# A helical minibinder against the strands of YabP

A site built from β-strands poses a mixed chemical problem: its nonpolar side chains favor burial, while its exposed backbone needs hydrogen-bond partners to replace displaced water. The target here is such a surface on the sporulation protein YabP from Bacillota, and the binder is a 66-residue design with two helices. All structures and binding effects described are computed, and none has been measured.

Target sequence: MVEGGDQKLVLTNRKKLEATGVLQILSYDAEEINLETGIGLLVLKGEGMVVTHLDLDQGEVVVQGLLNEIVYSEDRGKKIKAKGKNILERLLK

Starting binder: DSSERIRKLLEKQLEFFENILKKLEKKEEEEEDMGEEEKEELKEAKAAVRKIIDQLSQQLQKLLSS

Structure prediction before any mutation:
Amino acid sequence: MVEGGDQKLVLTNRKKLEATGVLQILSYDAEEINLETGIGLLVLKGEGMVVTHLDLDQGEVVVQGLLNEIVYSEDRGKKIKAKGKNILERLLK
Amino acid sequence: DSSERIRKLLEKQLEFFENILKKLEKKEEEEEDMGEEEKEELKEAKAAVRKIIDQLSQQLQKLLSS
């Protein structure tokens, strides 16, 4: 099965991001979401971001909110796992 | 084999979101004095996380029943 080979991002009005090829969510809060994908770490930065759909069998994620940055980073995947810090976890203490 | 990998991912992601939900519920209980806007934001965050947990649970059930 070659579903991991079809990586797509569809951004509508900077308020809805539909992503395929997603393997898992590594961190999640309203200002930063990190997704592991078949082609690298996908870092989303924005405001009021919420994951509204997550299908790991099909590798689909939908994020709604104002998106400011969409970045693929291979180095960050290794470092983010080691640090594991995000703003939501700090607020949830 | 690939079914096993997906099952493990679903279980890991379920645990990830369940832990987030537990922390949000705790914060909701501890912050009775928070303002109405902050209460609504927390309620919406909880609802969004619950929806994802439901989606992952349904995916896991579908996988186990096939």
């Amino acid at each position: 099965m070659v579903e991991g080979g079809d990586q797509k991002l569809v951004l509508t009005n900077r308020k809805k991001l539909e992503a395929t090829g997603v393997l898992q969510i590594l961190s999640y809060d309203a200002e930063e979401i990190n997704l592991e994908t078949g082609i690298g770490l996908l870092v989303l930065k924005g405001e009021g971001m919420v994951v509204t759909h997550l299908d790991l069998d099909q590798g689909e994620v939908v994020v709604q909110g104002l998106l400011n940055e969409i970045v693929y980073s291979e180095d960050r995947g290794k470092k983010i796992k080691a640090k594991g810090k995000n703003i939501l976890e700090r607020l949830l203490k | 084999d690939s079914s096993e990998r997906i099952r493990k991912l679903l279980e890991k992601q379920l645990e990830f979101f369940e832990n987030i939900l537990k922390k949000l519920e705790k914060k909701e209980e501890e912050e009775e004095d928070m303002g109405e806007e902050e209460k609504e934001e927390l309620k919406e965050a909880k609802a969004a996380v619950r929806k994802i947990i439901d989606q992952l649970s349904q995916q896991l059930q579908k996988l186990l029943s096939s």

The first helix lies along target Gln24 to Tyr28, and the second along target Val50 to Leu56. Each mutant is made from the best design so far and compared with it. Mutations always refer to the binder.

## The first helix and the core around target Ile25

Phe16Leu replaces a ring that rests against target Ile25, Leu26, Ser27 and Tyr28. Predicted binding is reduced. Leucine reaches only Ile25, and binder Gln55 loses its hydrogen bond to the backbone of target Thr52. The smaller side chain probably covers this strand less well.

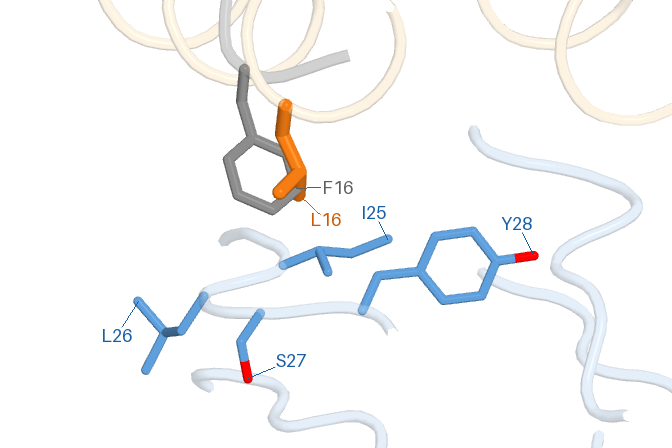
Phe16Leu beside target Ile25 to Tyr28, with the old side chain gray, the new one orange and target residues blue. The close-ups each come from a single predicted structure, whose polar contacts are dashed; some don't hold up in repeat predictions, and the text doesn't count them.

Gln13Tyr changes a residue that fits among target Gln24, Ile25 and Leu56 and hydrogen-bonds to the Ile25 backbone. The result is a large predicted loss, with no reliable placement of the binder. A rigid ring likely cannot occupy this space while satisfying the backbone as an amide does.

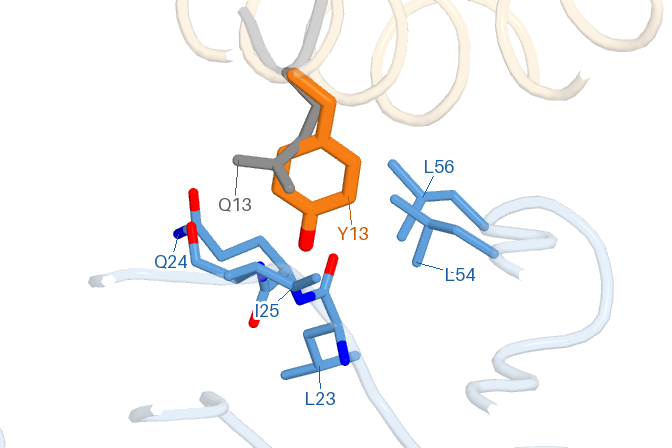
Gln13Tyr laid onto the earlier design's pose, near target Gln24, Ile25 and Leu56.

Leu10Phe/Leu56Tyr enlarges leucines on both helices. Each touches target Leu56, and binder Leu56 also meets target Leu54. Predicted binding is sharply reduced, and the arrangement of the complex becomes uncertain. The rings may crowd the same patch, though neither can be blamed individually.

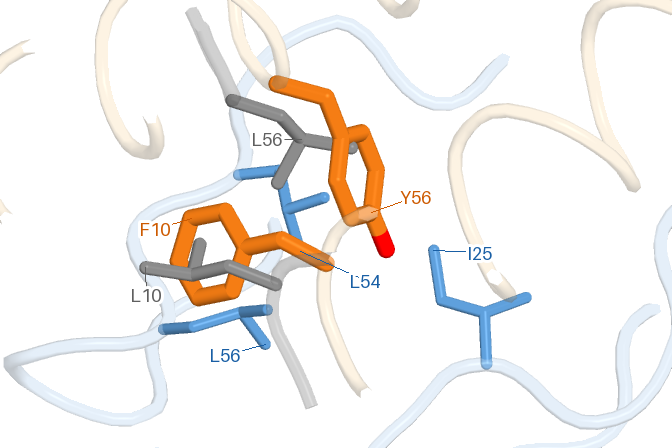
Leu10Phe/Leu56Tyr with target Ile25, Leu54 and Leu56.

Gln13Glu/Leu24Asn puts a charge on the side chain bonded to target Ile25 and makes polar a leucine with no persistent target contact. A large predicted loss follows, without a dependable binding geometry. Burying a carboxylate could be costly, and asparagine could destabilize the helix, but the pair does not separate these effects.

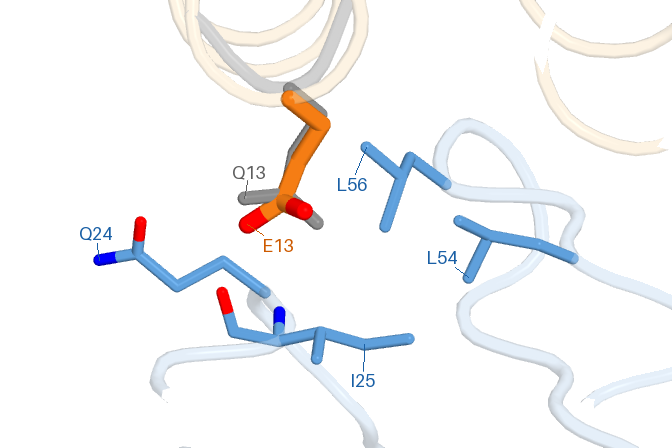
Gln13Glu laid onto the earlier design's pose, among target Gln24, Ile25, Leu54 and Leu56.

Gln13Met exchanges the amide at target Ile25 for a nonpolar group of similar length. Predicted binding is greatly reduced, and the binder again cannot be placed with confidence. Since methionine should roughly fit, the missing backbone hydrogen bond is the likelier cause.

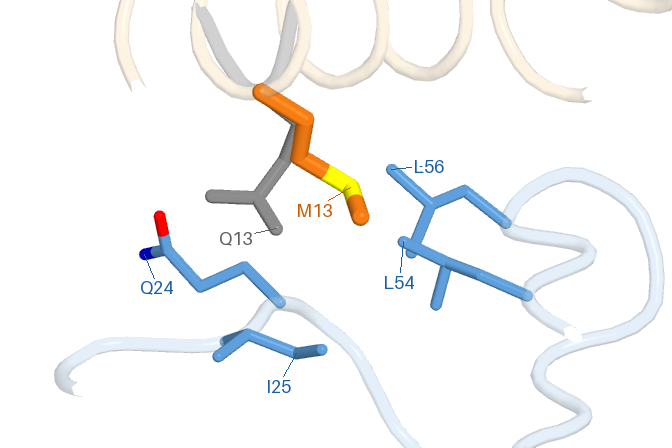
Gln13Met laid onto the earlier design's pose, among target Gln24, Ile25, Leu54 and Leu56.

## The rim near target Gln24

Leu9Phe alters a leucine that leans on target Gln24. This mutant shows a large predicted loss and no well-defined bound position. There are no trustworthy contacts to explain it, although a stiff nonpolar ring may suit this polar rim poorly.

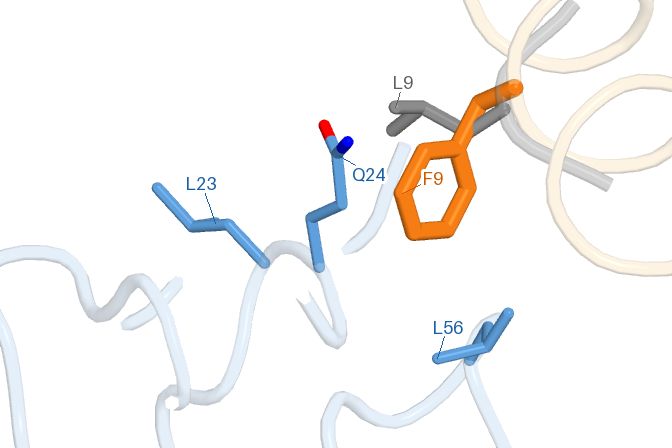
Leu9Phe near target Leu23, Gln24 and Leu56.

Leu9Arg gives the same neighbor of target Gln24 a long, positively charged side chain. Predicted binding is improved, and this becomes the best design so far. Arg9 lies against target Leu23 and forms a salt bridge with target Glu3, which binder Arg5 now also engages. Arginine plausibly suits the rim because its flexible stem offers nonpolar contact while its tip reaches an acid.

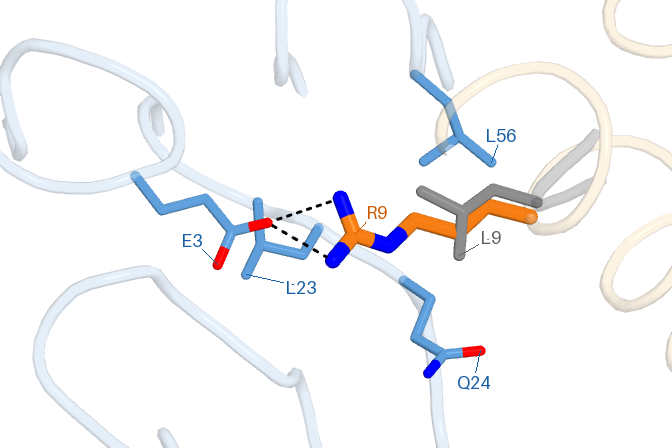
Leu9Arg with target Glu3, Leu23, Gln24 and Leu56.

## The second helix along target Thr52 to Leu56

Ile6Leu/Gln55Glu changes an isoleucine touching target Asp57 and a glutamine hydrogen-bonded to the backbone of target Thr52 and Leu54. The pair gives a predicted gain and is carried forward. Leu6 reaches target Leu56 as well as Asp57. Glu55 keeps the Leu54 bond and both contacts and hydrogen-bonds to target His53, while binder Lys51 takes over the Thr52 backbone. Better nonpolar coverage, the rearranged polar network or both could be responsible.

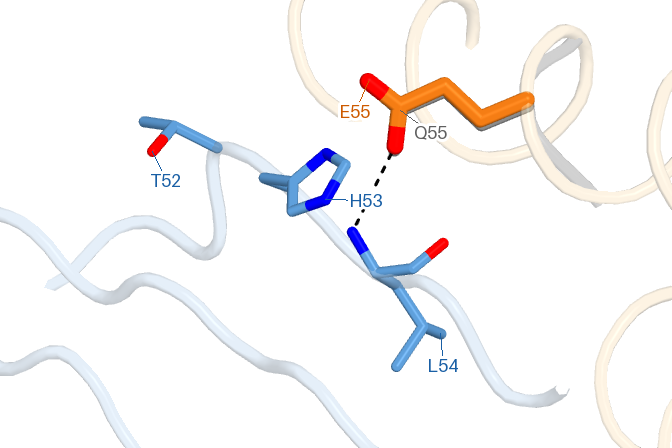
Gln55Glu beside target Thr52, His53 and Leu54.

Lys51Glu/Leu56Phe reverses the charge of the lysine bonded to target Thr52 and enlarges the leucine against target Leu54 and Leu56. Predicted binding is heavily reduced, leaving no credible docked structure. Glutamate cannot donate a hydrogen bond as lysine does, and the ring may overfill the core. Either could account for the loss.

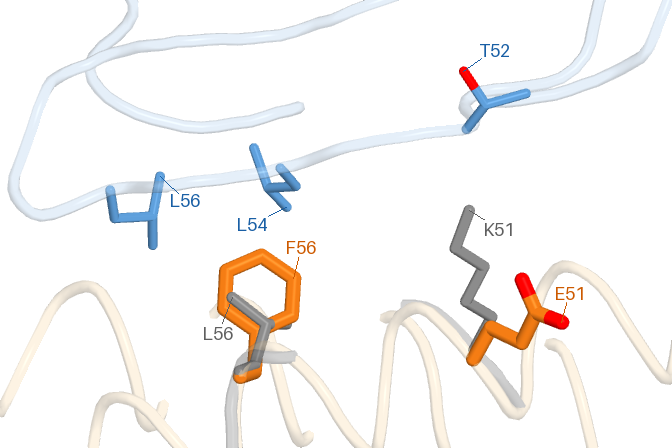
Lys51Glu/Leu56Phe laid onto the earlier design's pose, with target Thr52, Leu54 and Leu56.

## The strand from target Gln24 to Tyr28

Gln13Glu/Ile20Val charges the partner of the target Ile25 backbone and shortens an isoleucine resting on target Tyr28. The predicted loss is large. Glu13 retains glutamine's contacts, including the hydrogen bond, but Val20 no longer holds the target. Binder Arg9 trades its salt bridge with target Glu3 for backbone bonds to target Leu23 and Leu56, and binder Lys12 meets target Gln24. Lost Tyr28 contact and a partly buried charge may both contribute.

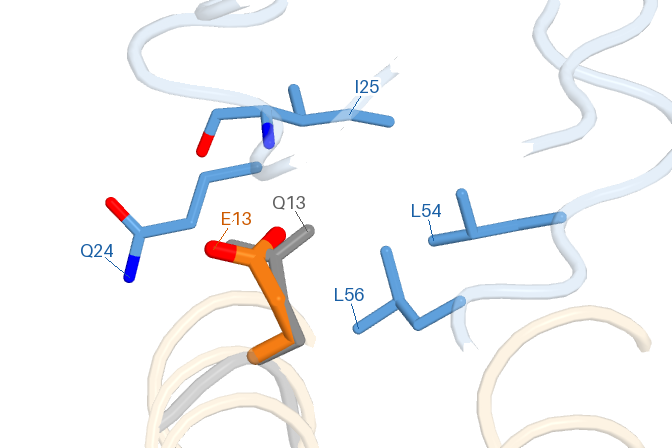
Gln13Glu among target Gln24, Ile25, Leu54 and Leu56.

Gln13Asn/Ala45Met shortens the amide at target Ile25 and lengthens an alanine that makes no regular contact with the target. Predicted binding is improved, making this the best design so far. Asn13 preserves the backbone bond and the same neighbors, while Met45 grazes target Tyr28 and Val50. Binder Arg9 adds contact with target Gln24 and a salt bridge to target Glu36, and binder Gln59 bonds to the target Asp57 backbone, though binder Phe16 leaves target Leu26. A shorter amide might seat the helix better, but the gain cannot be assigned to one mutation.

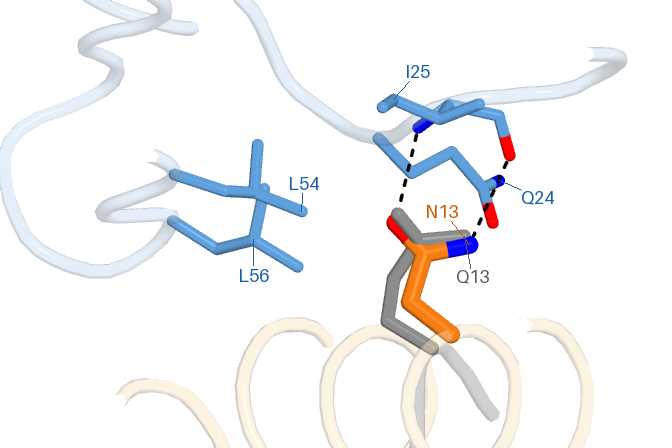
Gln13Asn among target Gln24, Ile25, Leu54 and Leu56.

Phe16Ile/Glu55Ala removes the ring over target Ile25, Ser27 and Tyr28, along with the acid bonded to target His53 and Leu54. Predicted binding is essentially unchanged, and the mutant is not kept. Ile16 only brushes target Ile25 and Leu26, and Ala55 has marginal contact with target Leu54. Binder Asn13 loses target Gln24, and binder Lys51 loses its bond to target Thr52. The contacts do not explain why so much is tolerated, particularly given the predicted loss with Phe16Leu.

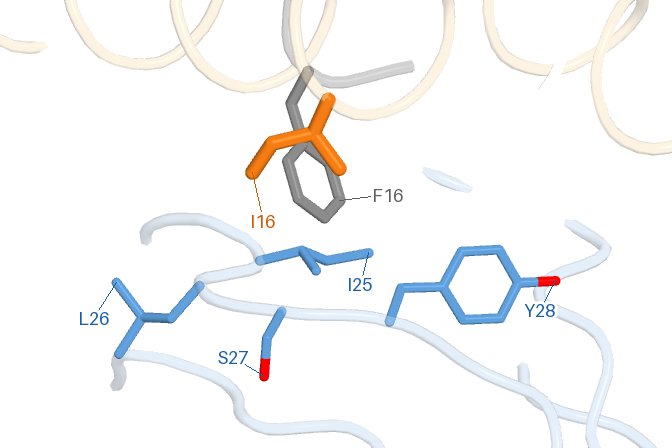
Phe16Ile beside target Ile25, Leu26, Ser27 and Tyr28.

## The surface from target Val50 to Asp57

Leu6Met/Gln59Phe replaces a leucine touching target Leu56 and Asp57, and a glutamine that lies against target Asp55 and bonds to the backbone of target Leu54, Leu56 and Asp57. Predicted binding is greatly reduced, with no settled orientation for the binder. Phenylalanine cannot supply those hydrogen bonds, which is a plausible cause, although Met6 may contribute.

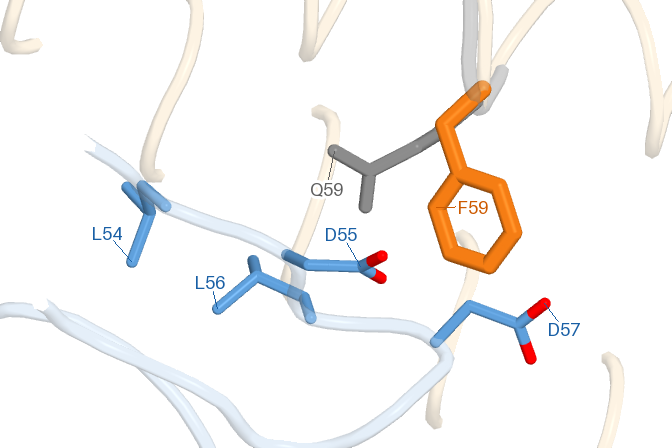
Gln59Phe laid onto the earlier design's pose, near target Leu54, Asp55, Leu56 and Asp57.

Glu18Lys/Ala48Gly reverses a charge with no lasting target contact and removes a methyl group that skims target Val50 and Val51. The outcome is a predicted loss. Neither new residue consistently touches the target. Glycine may loosen the helix as well as give up a small contact, but an effect of the charge reversal cannot be excluded.

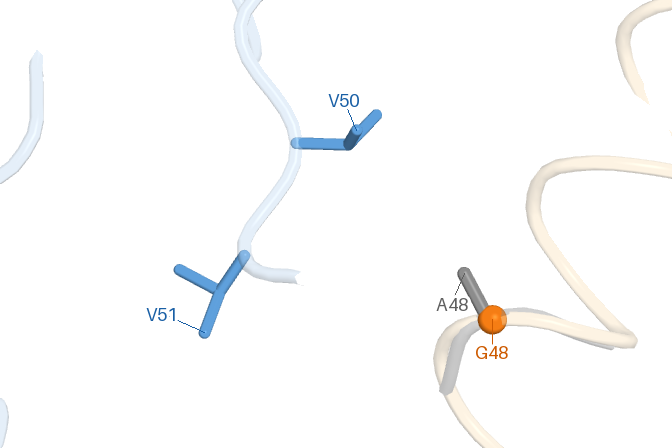
Ala48Gly beside target Val50 and Val51.

Leu10Lys/Ile52Val charges a leucine against target Leu56 and trims an isoleucine spanning target Val51 to Leu54. Predicted binding is strongly reduced. Lys10 keeps the Leu56 contact and forms a salt bridge with target Asp57, while Val52 reaches only target Val51 and Leu54. Binder Phe17 gains target Val51, but binder Leu6 and Gln59 lose their hold on target Asp57, and binder Phe16 loses target Ile25. The new salt bridge apparently cannot offset the disturbed fit.

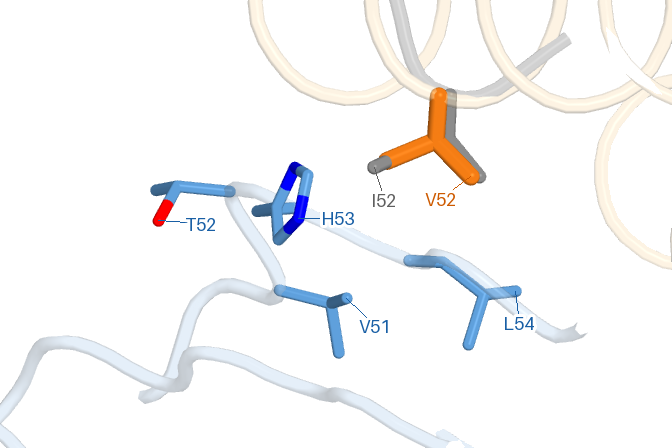
Ile52Val along target Val51, Thr52, His53 and Leu54.

Asn13Tyr/Leu56Tyr places rings at the amide bonded to target Ile25 and at the leucine meeting target Leu54 and Leu56. A large predicted loss results, and the binder's position is unresolved. Tyr13 alone gave a similar result in the starting design, so this mutant says little about Tyr56 itself.

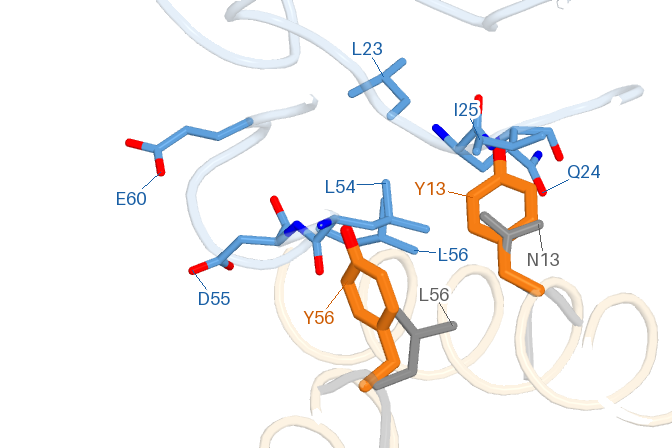
Asn13Tyr/Leu56Tyr laid onto the earlier design's pose, near target Gln24, Ile25, Leu54 and Leu56.

## What the site favors

The best design overall carries Ile6Leu/Leu9Arg/Gln13Asn/Ala45Met/Gln55Glu. Its modelled interface is confident, and its predicted binding is greatly improved over the start.

Final binder: DSSERLRKRLEKNLEFFENILKKLEKKEEEEEDMGEEEKEELKEMKAAVRKIIDELSQQLQKLLSS

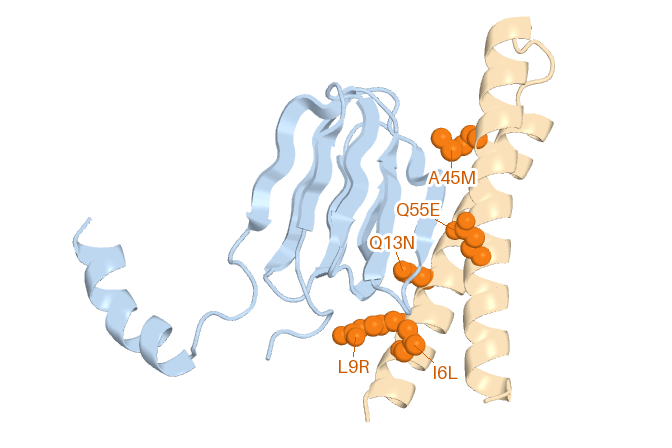
The final complex, with the target pale blue, the binder pale orange and side chains that differ from the start as orange spheres.

The predictions favor a nonpolar core with polar side chains placed to meet the target's backbone. Binder position 13 is best served by a neutral amide, asparagine or glutamine, bonded to target Ile25. Tyrosine and methionine there each give large predicted losses, as do both pairs containing glutamate. Binder Gln59 appears to play a similar role along target Leu54 to Asp57. At the rim, binder position 9 favors arginine, within reach of target Glu3 and Glu36, over leucine or phenylalanine.

In the core, the predictions favor keeping binder Leu10 and Leu56 against target Leu56, Ile20 against target Tyr28, and Ile52 along target Val51 to Leu54, although these were changed only in pairs. Binder Phe17 contacts target Ile25, Tyr28 and Leu54 but was never varied. Binder Phe16 is preferred to leucine, yet it and Glu55 can be replaced together with little predicted effect. The changes to avoid are rings around target Leu54 and Leu56, shortened core isoleucines, and the loss of the amides at binder positions 13 and 59.